User: The target is a DUF1918 domain-containing protein from Actinomycetes, possibly a single domain of it.

Target sequence: MHAKPGDWLIVEIAGTDQSARRARIEEVSSPDGAPPFTVRWLDTGRKGLVFPGPDAHVMTQEELDELDARMADRAAGPGHRAAPQRGRP

Starting nanobody, numbered sequentially: QVKLEESGGGLVQAGGSLRLSCAASGSTFSVSMYGWFRQAPGKEREFVADIASSDDDTYYADSVKGRFTIYRDNYKNTVYLQMNSLKPEDTAVYYCNAADALLQRNYWGQGTQVTVSS

Structure prediction before any mutation:
Amino acid sequence: MHAKPGDWLIVEIAGTDQSARRARIEEVSSPDGAPPFTVRWLDTGRKGLVFPGPDAHVMTQEELDELDARMADRAAGPGHRAAPQRGRP
Amino acid sequence: QVKLEESGGGLVQAGGSLRLSCAASGSTFSVSMYGWFRQAPGKEREFVADIASSDDDTYYADSVKGRFTIYRDNYKNTVYLQMNSLKPEDTAVYYCNAADALLQRNYWGQGTQVTVSS
Repeated sequence: MHAKPGDWLIVEIAGTDQSARRARIEEVSSPDGAPPFTVRWLDTGRKGLVFPGPDAHVMTQEELDELDARMADRAAGPGHRAAPQRGRP
Repeated sequence: QVKLEESGGGLVQAGGSLRLSCAASGSTFSVSMYGWFRQAPGKEREFVADIASSDDDTYYADSVKGRFTIYRDNYKNTVYLQMNSLKPEDTAVYYCNAADALLQRNYWGQGTQVTVSS
């Protein structure tokens, strides 16, 4: 597992139905991009040092944006179109 | 949803300075991080800097550390990137980013061109 600053760490949250946790990777001290990663967690805004486990993977910003676009399309059936509705709670 | 609008790009000689602005509007209360990325022709988009909404803590890519400063004006909901000692390798389209914690969405501006001549 390798990363660079600006990539995202995606961590599955055991015991919840919620989306996986996301963290922006800010620092990778290893020259070959190997763990551990210094990250900033999206949900708390806090920094952390993470040795990723088997429930974690790295995505580039572009890959994450593409994933989010696909998920929005799949959720946008007739009753979920955004134009007459407030956001997508 | 968040709308981002960048300005302040342009042409500048090496060693010069520019300040980029990013005006954020819409439902910004749950944005946890604002940032700047850049993309040069034929290259991957690269991280430049970010700032946390909660405490204004900042982080910089090594290539810009000491030359660039990210900061916010909370009153106007604007994020700035002060770029000093500019080099030709800083030439890129610069994109403002907002990461929303509630919706887990990243929002992007349309980008502003920065060109640094030798």

All structures and binding effects here are computed, not measured.

Explain what Met33Phe and Asn106Leu do to binding.

Advisor: They are predicted to enhance it. In CDR1, Phe33 keeps methionine's contacts with target Arg24, Arg40 and Leu42 but gives up Trp8. In CDR3, Leu106 settles against that tryptophan, which Asn106 only grazed. Better nonpolar coverage may explain the gain, though neither mutation is isolated. This variant becomes the template.

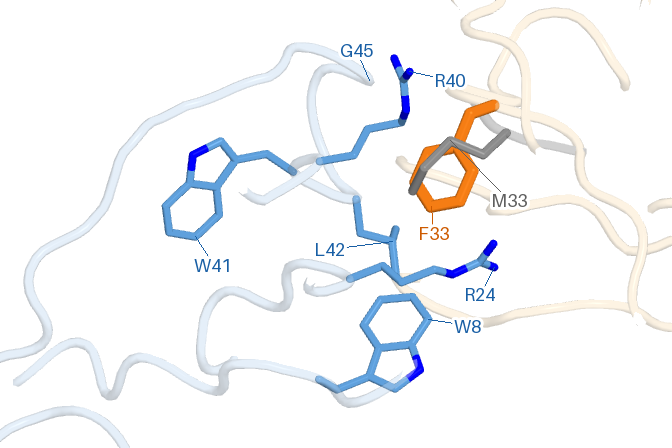
Met33Phe near target Trp8, Arg24, Arg40 and Leu42, with the old side chain gray, the new one orange and target residues blue. The close-ups each come from a single predicted structure, whose polar contacts are dashed; some don't hold up in repeat predictions, and the text doesn't count them.

User: How would you characterise the impact of Leu103Gln and Tyr107Ile on the bound state?

Advisor: The bound state is predicted to be stabilised. Neither CDR3 position touches the target steadily, before or after, so direct contacts do not explain why. Elsewhere, the binder's Tyr59 reaches target Lys47, while target Arg24 trades a salt bridge with binder Asp50 for a hydrogen bond with binder Asn97. Both mutations join the template.

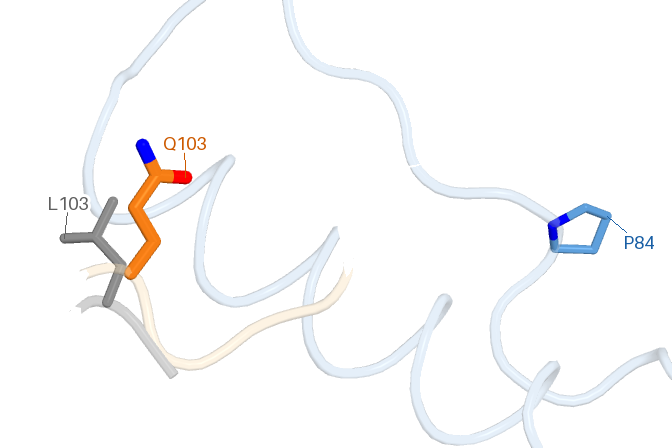
Leu103Gln, shown with target Pro84.

User: What's the verdict on Asn97Ile, Arg105Thr and Leu106Tyr?

Advisor: Unfavourable, with weaker predicted binding. Ile97 cannot make asparagine's hydrogen bond to target Arg24, Thr105 loses arginine's faint contacts, and Tyr106 leaves target Trp8. The binder also shifts, taking its Phe33 and Phe47 off Arg24. Losing hold around Trp8 and Arg24 is a plausible cause. The template stays.

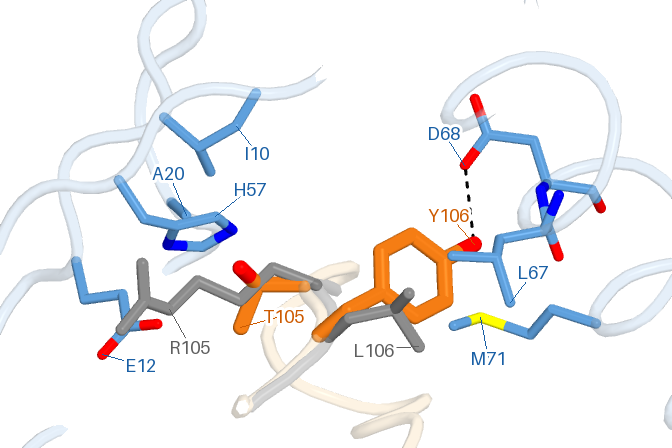
Leu106Tyr and Arg105Thr near target Ile10, Leu67, Asp68 and Met71, with the template overlaid on the variant's pose.

User: Are Asp57Ser and Leu106Glu expected to increase affinity for the target?

Advisor: No; little change is expected. In CDR2, Ser57 hydrogen-bonds to target Arg40 but forfeits aspartate's salt bridges with Arg40 and Lys47. Glu106 stays against target Trp8 and adds a hydrogen bond to it, although it lies near the target's similarly charged Asp65 and Asp68. Gains and losses may cancel, and neither mutation is adopted.

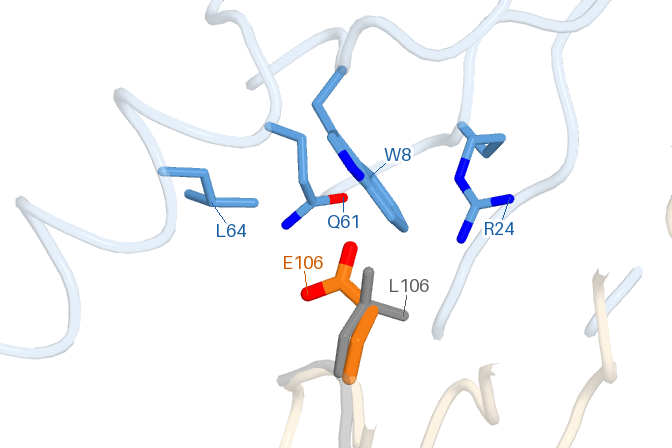
Leu106Glu among target Trp8, Arg24, Gln61 and Leu64.

User: Is the variant with Ser53Trp, Asp57Ser and Ile107Tyr expected to keep, gain or lose binding?

Advisor: It is likely to lose some binding, so the template stands. Binder positions 53 and 107 make no lasting contact with either side chain, while Ser57 again gives up the salt bridges to target Arg40 and Lys47. The binder's Ser32 and Ala99 also come away from target Thr44 and Leu42. The added aromatics seem to offer nothing in return.

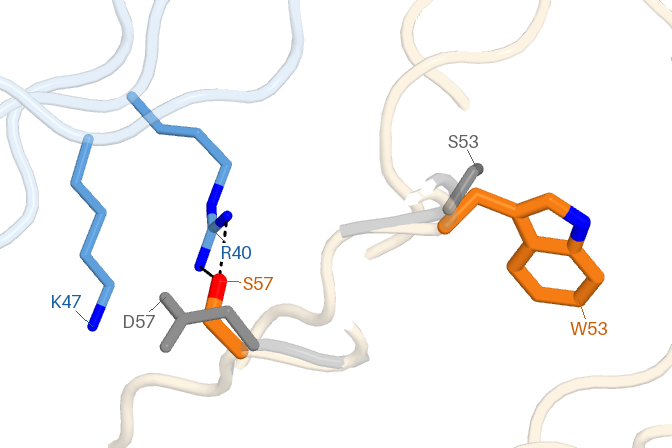
Asp57Ser and Ser53Trp, shown with target Arg40 and Lys47.

User: How would Asp55Ser and Asp57Ser change the interaction?

Advisor: They would weaken it, according to the prediction. Binder position 55 has no stable partner either way, but Ser57 replaces salt bridges to target Arg40 and Lys47 with neutral hydrogen bonding to Arg40. Removing two negative charges from CDR2 probably suits this basic stretch of the target poorly. Both aspartates stay.

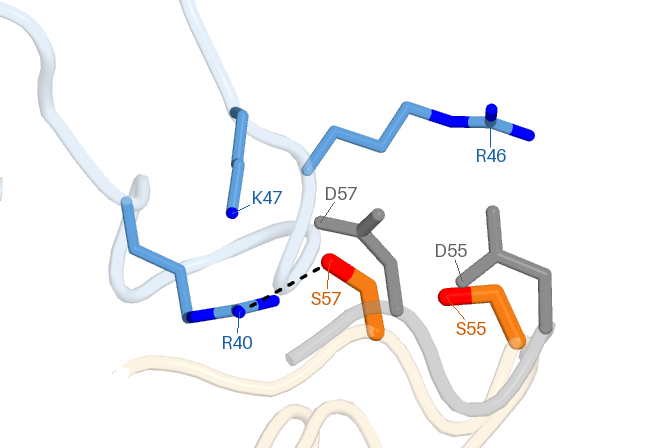
Asp57Ser and Asp55Ser beside target Arg40, Arg46 and Lys47.

User: Explain what Asp57Gly and Arg105Asp do to binding.

Advisor: They are predicted to impair it. Gly57 keeps the backbone hydrogen bond to target Arg40 but has no side chain for salt bridges. Asp105 rests against target Asp68, putting an acid beside an acid where arginine made only light contact. Either change could be costly, and neither is kept.

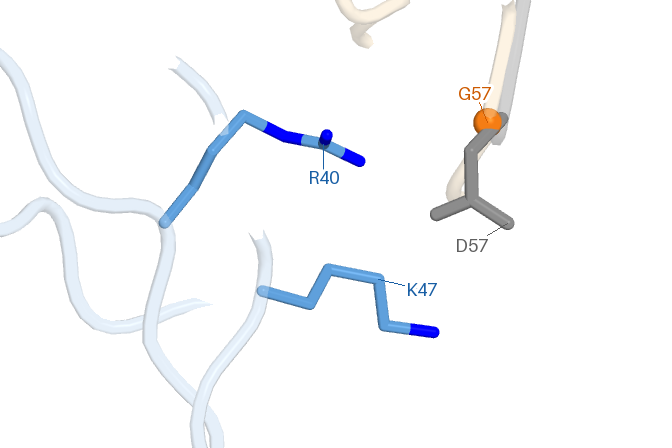
Asp57Gly beside target Arg40 and Lys47.

User: How do Asp50Glu and Arg105Ser affect the bound state?

Advisor: It is destabilised in the model. Asp50, in CDR2, forms a salt bridge with target Arg40. The longer Glu50 pairs with Arg24 instead and presses against the target's negative Glu26, while Ser105 only brushes target Leu42. Backbone hydrogen bonds from binder Asp57 and Thr58 also disappear. Side-chain length may matter at 50, and the template is unchanged.

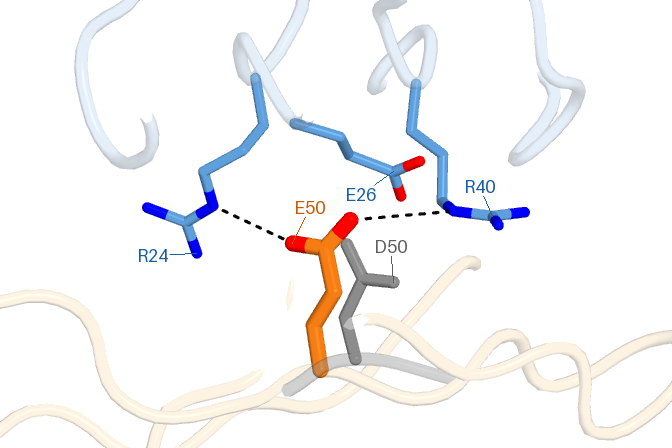
Asp50Glu among target Arg24, Glu26 and Arg40.

User: What's the verdict on Phe33Tyr, Ala52Ser and Leu106Glu?

Advisor: Very favourable: predicted binding improves greatly. Tyr33 stays against target Arg40 and Leu42 and exchanges Arg24 for Gly45. Ser52 hydrogen-bonds to the backbone of target Gly45, which alanine merely skimmed. Glu106 keeps the contact with target Trp8 and gains a salt bridge with Arg24.

Nearby, binder Ser54 now hydrogen-bonds to the backbone of target Thr44, and binder Asp55 pairs with target Arg46, although the backbone bonds from binder Asp57 and Thr58 are lost. CDR2 appears to gain a polar grip on the target's Leu42 to Gly45 loop. The credit belongs to the combination, which becomes the template.

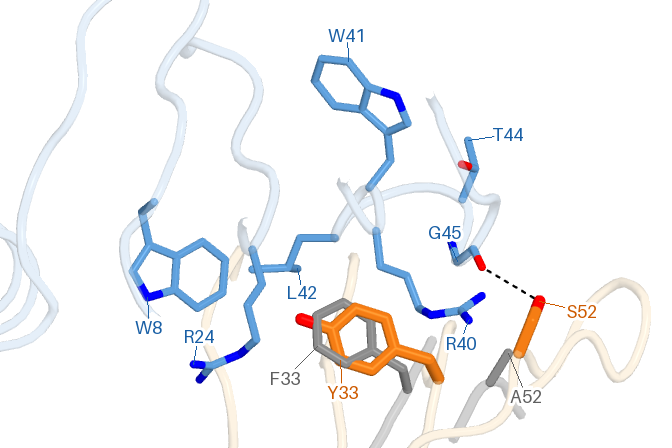
Phe33Tyr and Ala52Ser near target Arg40, Leu42, Thr44 and Gly45.

User: Are Tyr33Met, Ser52Ala and Ile107Tyr expected to increase affinity?

Advisor: No; a large decrease is expected. Met33 returns to target Trp8 and Arg24 but leaves Gly45. Ala52 lacks the hydroxyl that bonded to that glycine's backbone, binder Ser54 releases target Thr44, and Tyr107 finds no partner. New salt bridges elsewhere do not compensate. Glu106 is still present, so it seems insufficient without the grip on the loop. The template is retained.

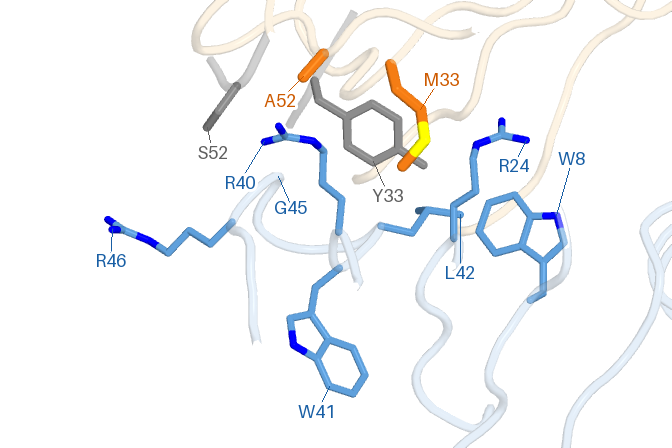
Tyr33Met and Ser52Ala near target Trp8, Arg24, Arg40, Leu42 and Gly45.

User: Would a variant with Ser32Thr and Asp55Ser keep, gain or lose binding?

Advisor: It is likely to lose some. In CDR1, Thr32 preserves serine's hydrogen bond to the backbone of target Leu42 and adds contact with Asp43. Ser55, however, drops the salt bridge with target Arg46, and the binder's Ser52 and Ser54 both lose their bonds to the loop backbone. Either the extra methyl or the missing charge could unsettle CDR2, so neither goes forward.

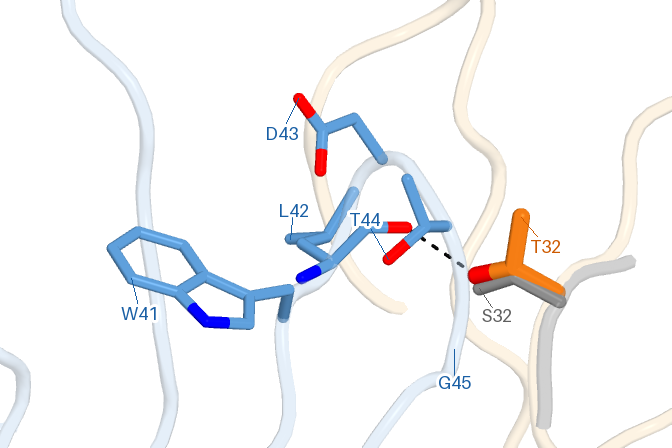
Ser32Thr beside target Leu42, Asp43 and Thr44.

User: How would Ser54Lys and Tyr59Trp change the interaction?

Advisor: They would weaken it sharply in the prediction. Lys54 loses serine's hydrogen bond to target Thr44, and Trp59 loses tyrosine's contact with target Glu26. The binder moves, breaking the pairing of its Asp55 with target Arg46. Extra bulk, or positive charge near a basic surface, may be responsible. The template stays.

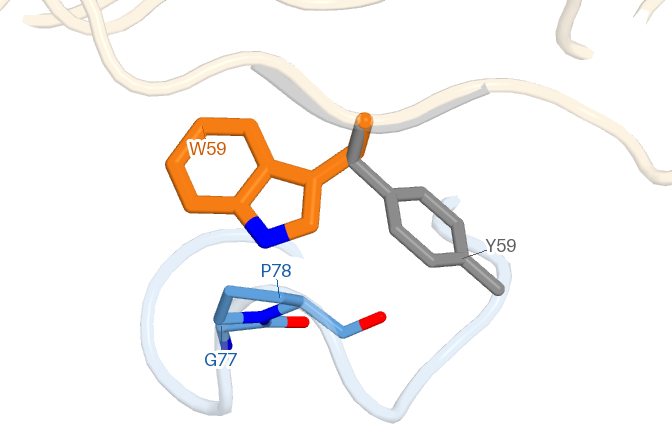
Tyr59Trp near target Gly77 and Pro78, with the template overlaid on the variant's pose.

User: Explain what Tyr59Leu and Ala99Ser do to binding.

Advisor: They are predicted to impair it severely. In the template, Tyr59 lies against target Glu26, and Ala99 in CDR3 touches target Leu42. The variant has no reliably placed complex, so its contacts cannot be read. Possibly leucine suits the charged patch poorly, or serine is too polar beside Leu42. Both are left out.

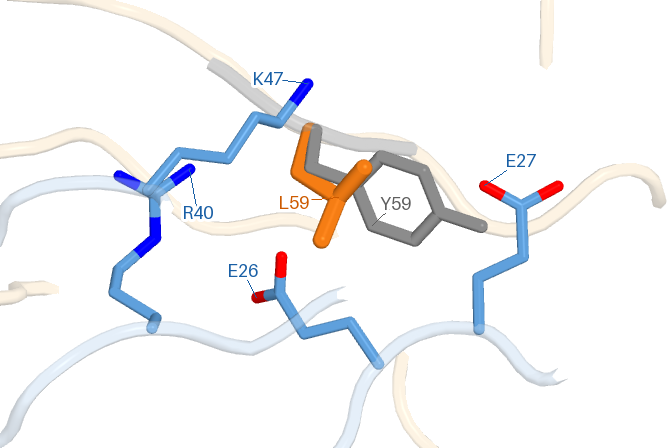
Tyr59Leu near target Glu26, Glu27, Arg40 and Lys47, with the variant overlaid on the template's pose.

User: How would you characterise the impact of Thr58Met and Asn97Arg on the bound state?

Advisor: The computed bound state is strongly destabilised. Thr58 and Asn97 only graze target Arg40 and Arg24, respectively, and neither replacement makes a steady contact. The binder is displaced, its Tyr33 leaves target Leu42, and its Ser52 and Ser54 let go of the loop. Repulsion between Arg97 and target Arg24 is one possible cause. The template stands.

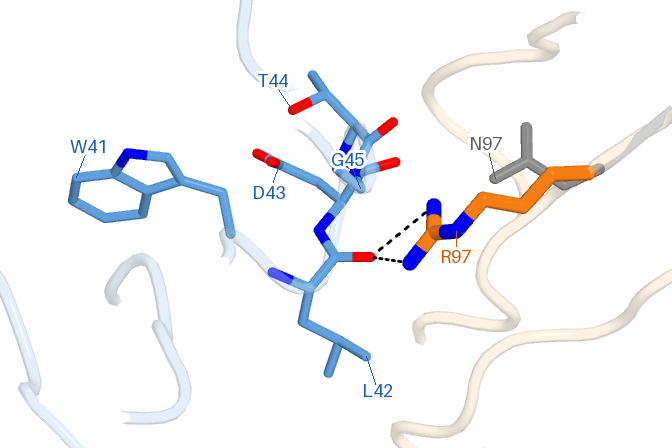
Asn97Arg near target Trp41 to Gly45, with the template overlaid on the variant's pose.

User: What's the verdict on Tyr33Arg, Asp50Asn and Ala99Ser?

Advisor: Very unfavourable, with much weaker predicted binding and no dependable binding geometry. The template's Tyr33 and Asp50 both engage target Arg40, so adding a positive charge and removing a negative one there could turn attraction into repulsion. Ser99 also alters a nonpolar contact with target Leu42. None is carried forward.

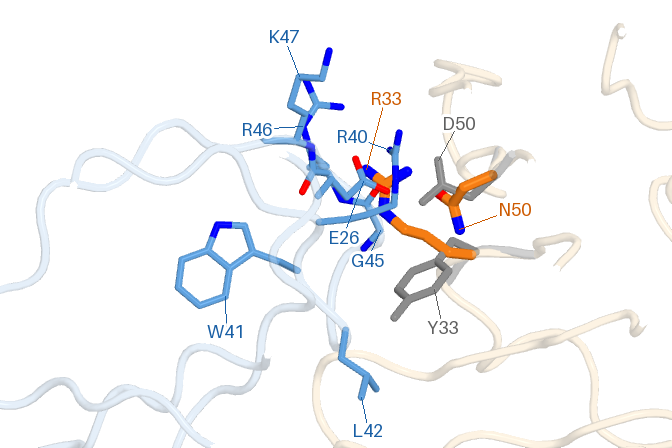
Tyr33Arg and Asp50Asn near target Glu26, Arg40 and Leu42, with the variant overlaid on the template's pose.

User: Are Asp50Phe and Tyr59Lys expected to increase affinity?

Advisor: No; a steep decrease is expected, and the model cannot place the binder with confidence. Phe50 removes the acid paired with target Arg40. Lys59 might have complemented target Glu26, which tyrosine touches, but it would also approach the target's Arg40 and Lys47. CDR2 probably becomes too positive or too crowded. The template is kept.

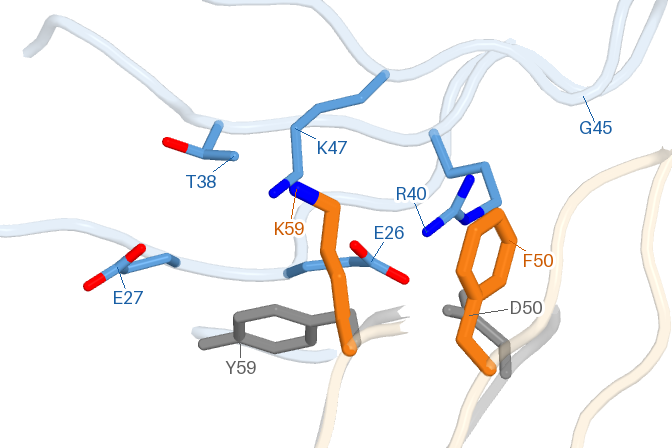
Asp50Phe and Tyr59Lys near target Glu26, Arg40 and Lys47, with the variant overlaid on the template's pose.

User: Is the Tyr59Ser and Asn97Ser variant expected to keep, gain or lose binding?

Advisor: It is likely to keep it, at about the template's level. Ser59 replaces the ring's contact with target Glu26 by hydrogen bonds to Glu26, Arg40 and Lys47. Ser97 gives up only a marginal contact with target Arg24, and binder Ser54 loses its bond to target Thr44. Position 59 evidently need not be aromatic, perhaps because a hydroxyl suits these mixed charges. With no clear gain, the template stays.

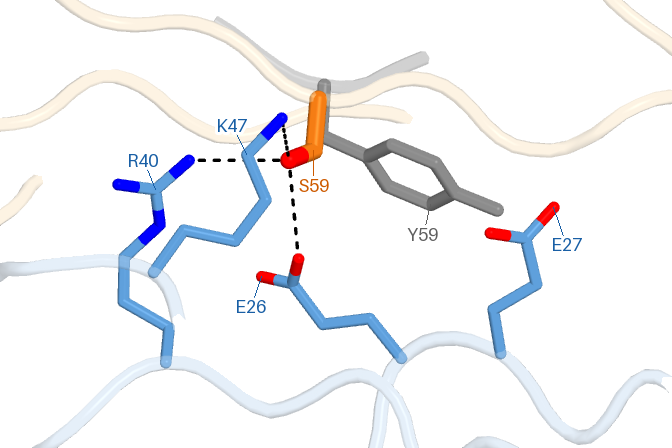
Tyr59Ser among target Glu26, Glu27, Arg40 and Lys47.

User: Which design is best overall?

Advisor: The template carrying Met33Tyr, Ala52Ser, Leu103Gln, Asn106Glu and Tyr107Ile. It is predicted to bind far better than the starting nanobody, with a confidently modelled interface.

Its sequence is: QVKLEESGGGLVQAGGSLRLSCAASGSTFSVSYYGWFRQAPGKEREFVADISSSDDDTYYADSVKGRFTIYRDNYKNTVYLQMNSLKPEDTAVYYCNAADALQQREIWGQGTQVTVSS

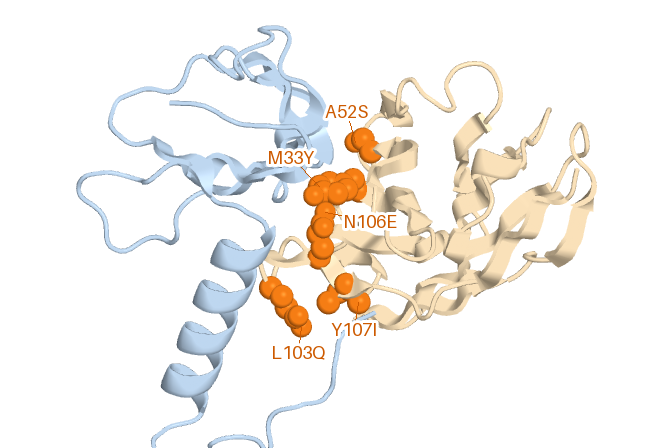
The whole final complex, with the target pale blue, the binder pale orange and side chains that differ from the start as orange spheres.

User: What does this target want from a binder?

Advisor: The predictions favour a close polar fit to the target's Leu42 to Gly45 loop, with serines at binder positions 32, 52 and 54 bonding to its backbone. Binder Tyr33 covers target Arg40, Leu42 and Gly45, while small nonpolar Ala99 and Ala101 meet Leu42 and Asp43.

They also favour acids facing the target's arginines: binder Asp50 and Asp57 for Arg40, Asp55 for Arg46, and Glu106 for Arg24 and the adjacent Trp8. Binder position 59 accommodates tyrosine or serine, both of which carry a hydroxyl.

Since the mutations come in groups, the cautions are inferences. The predictions argue against stripping acids from CDR2, placing positive charges at binder positions 33, 54, 59 or 97, enlarging position 50, making position 99 polar, or otherwise loosening the hold on the target's loop.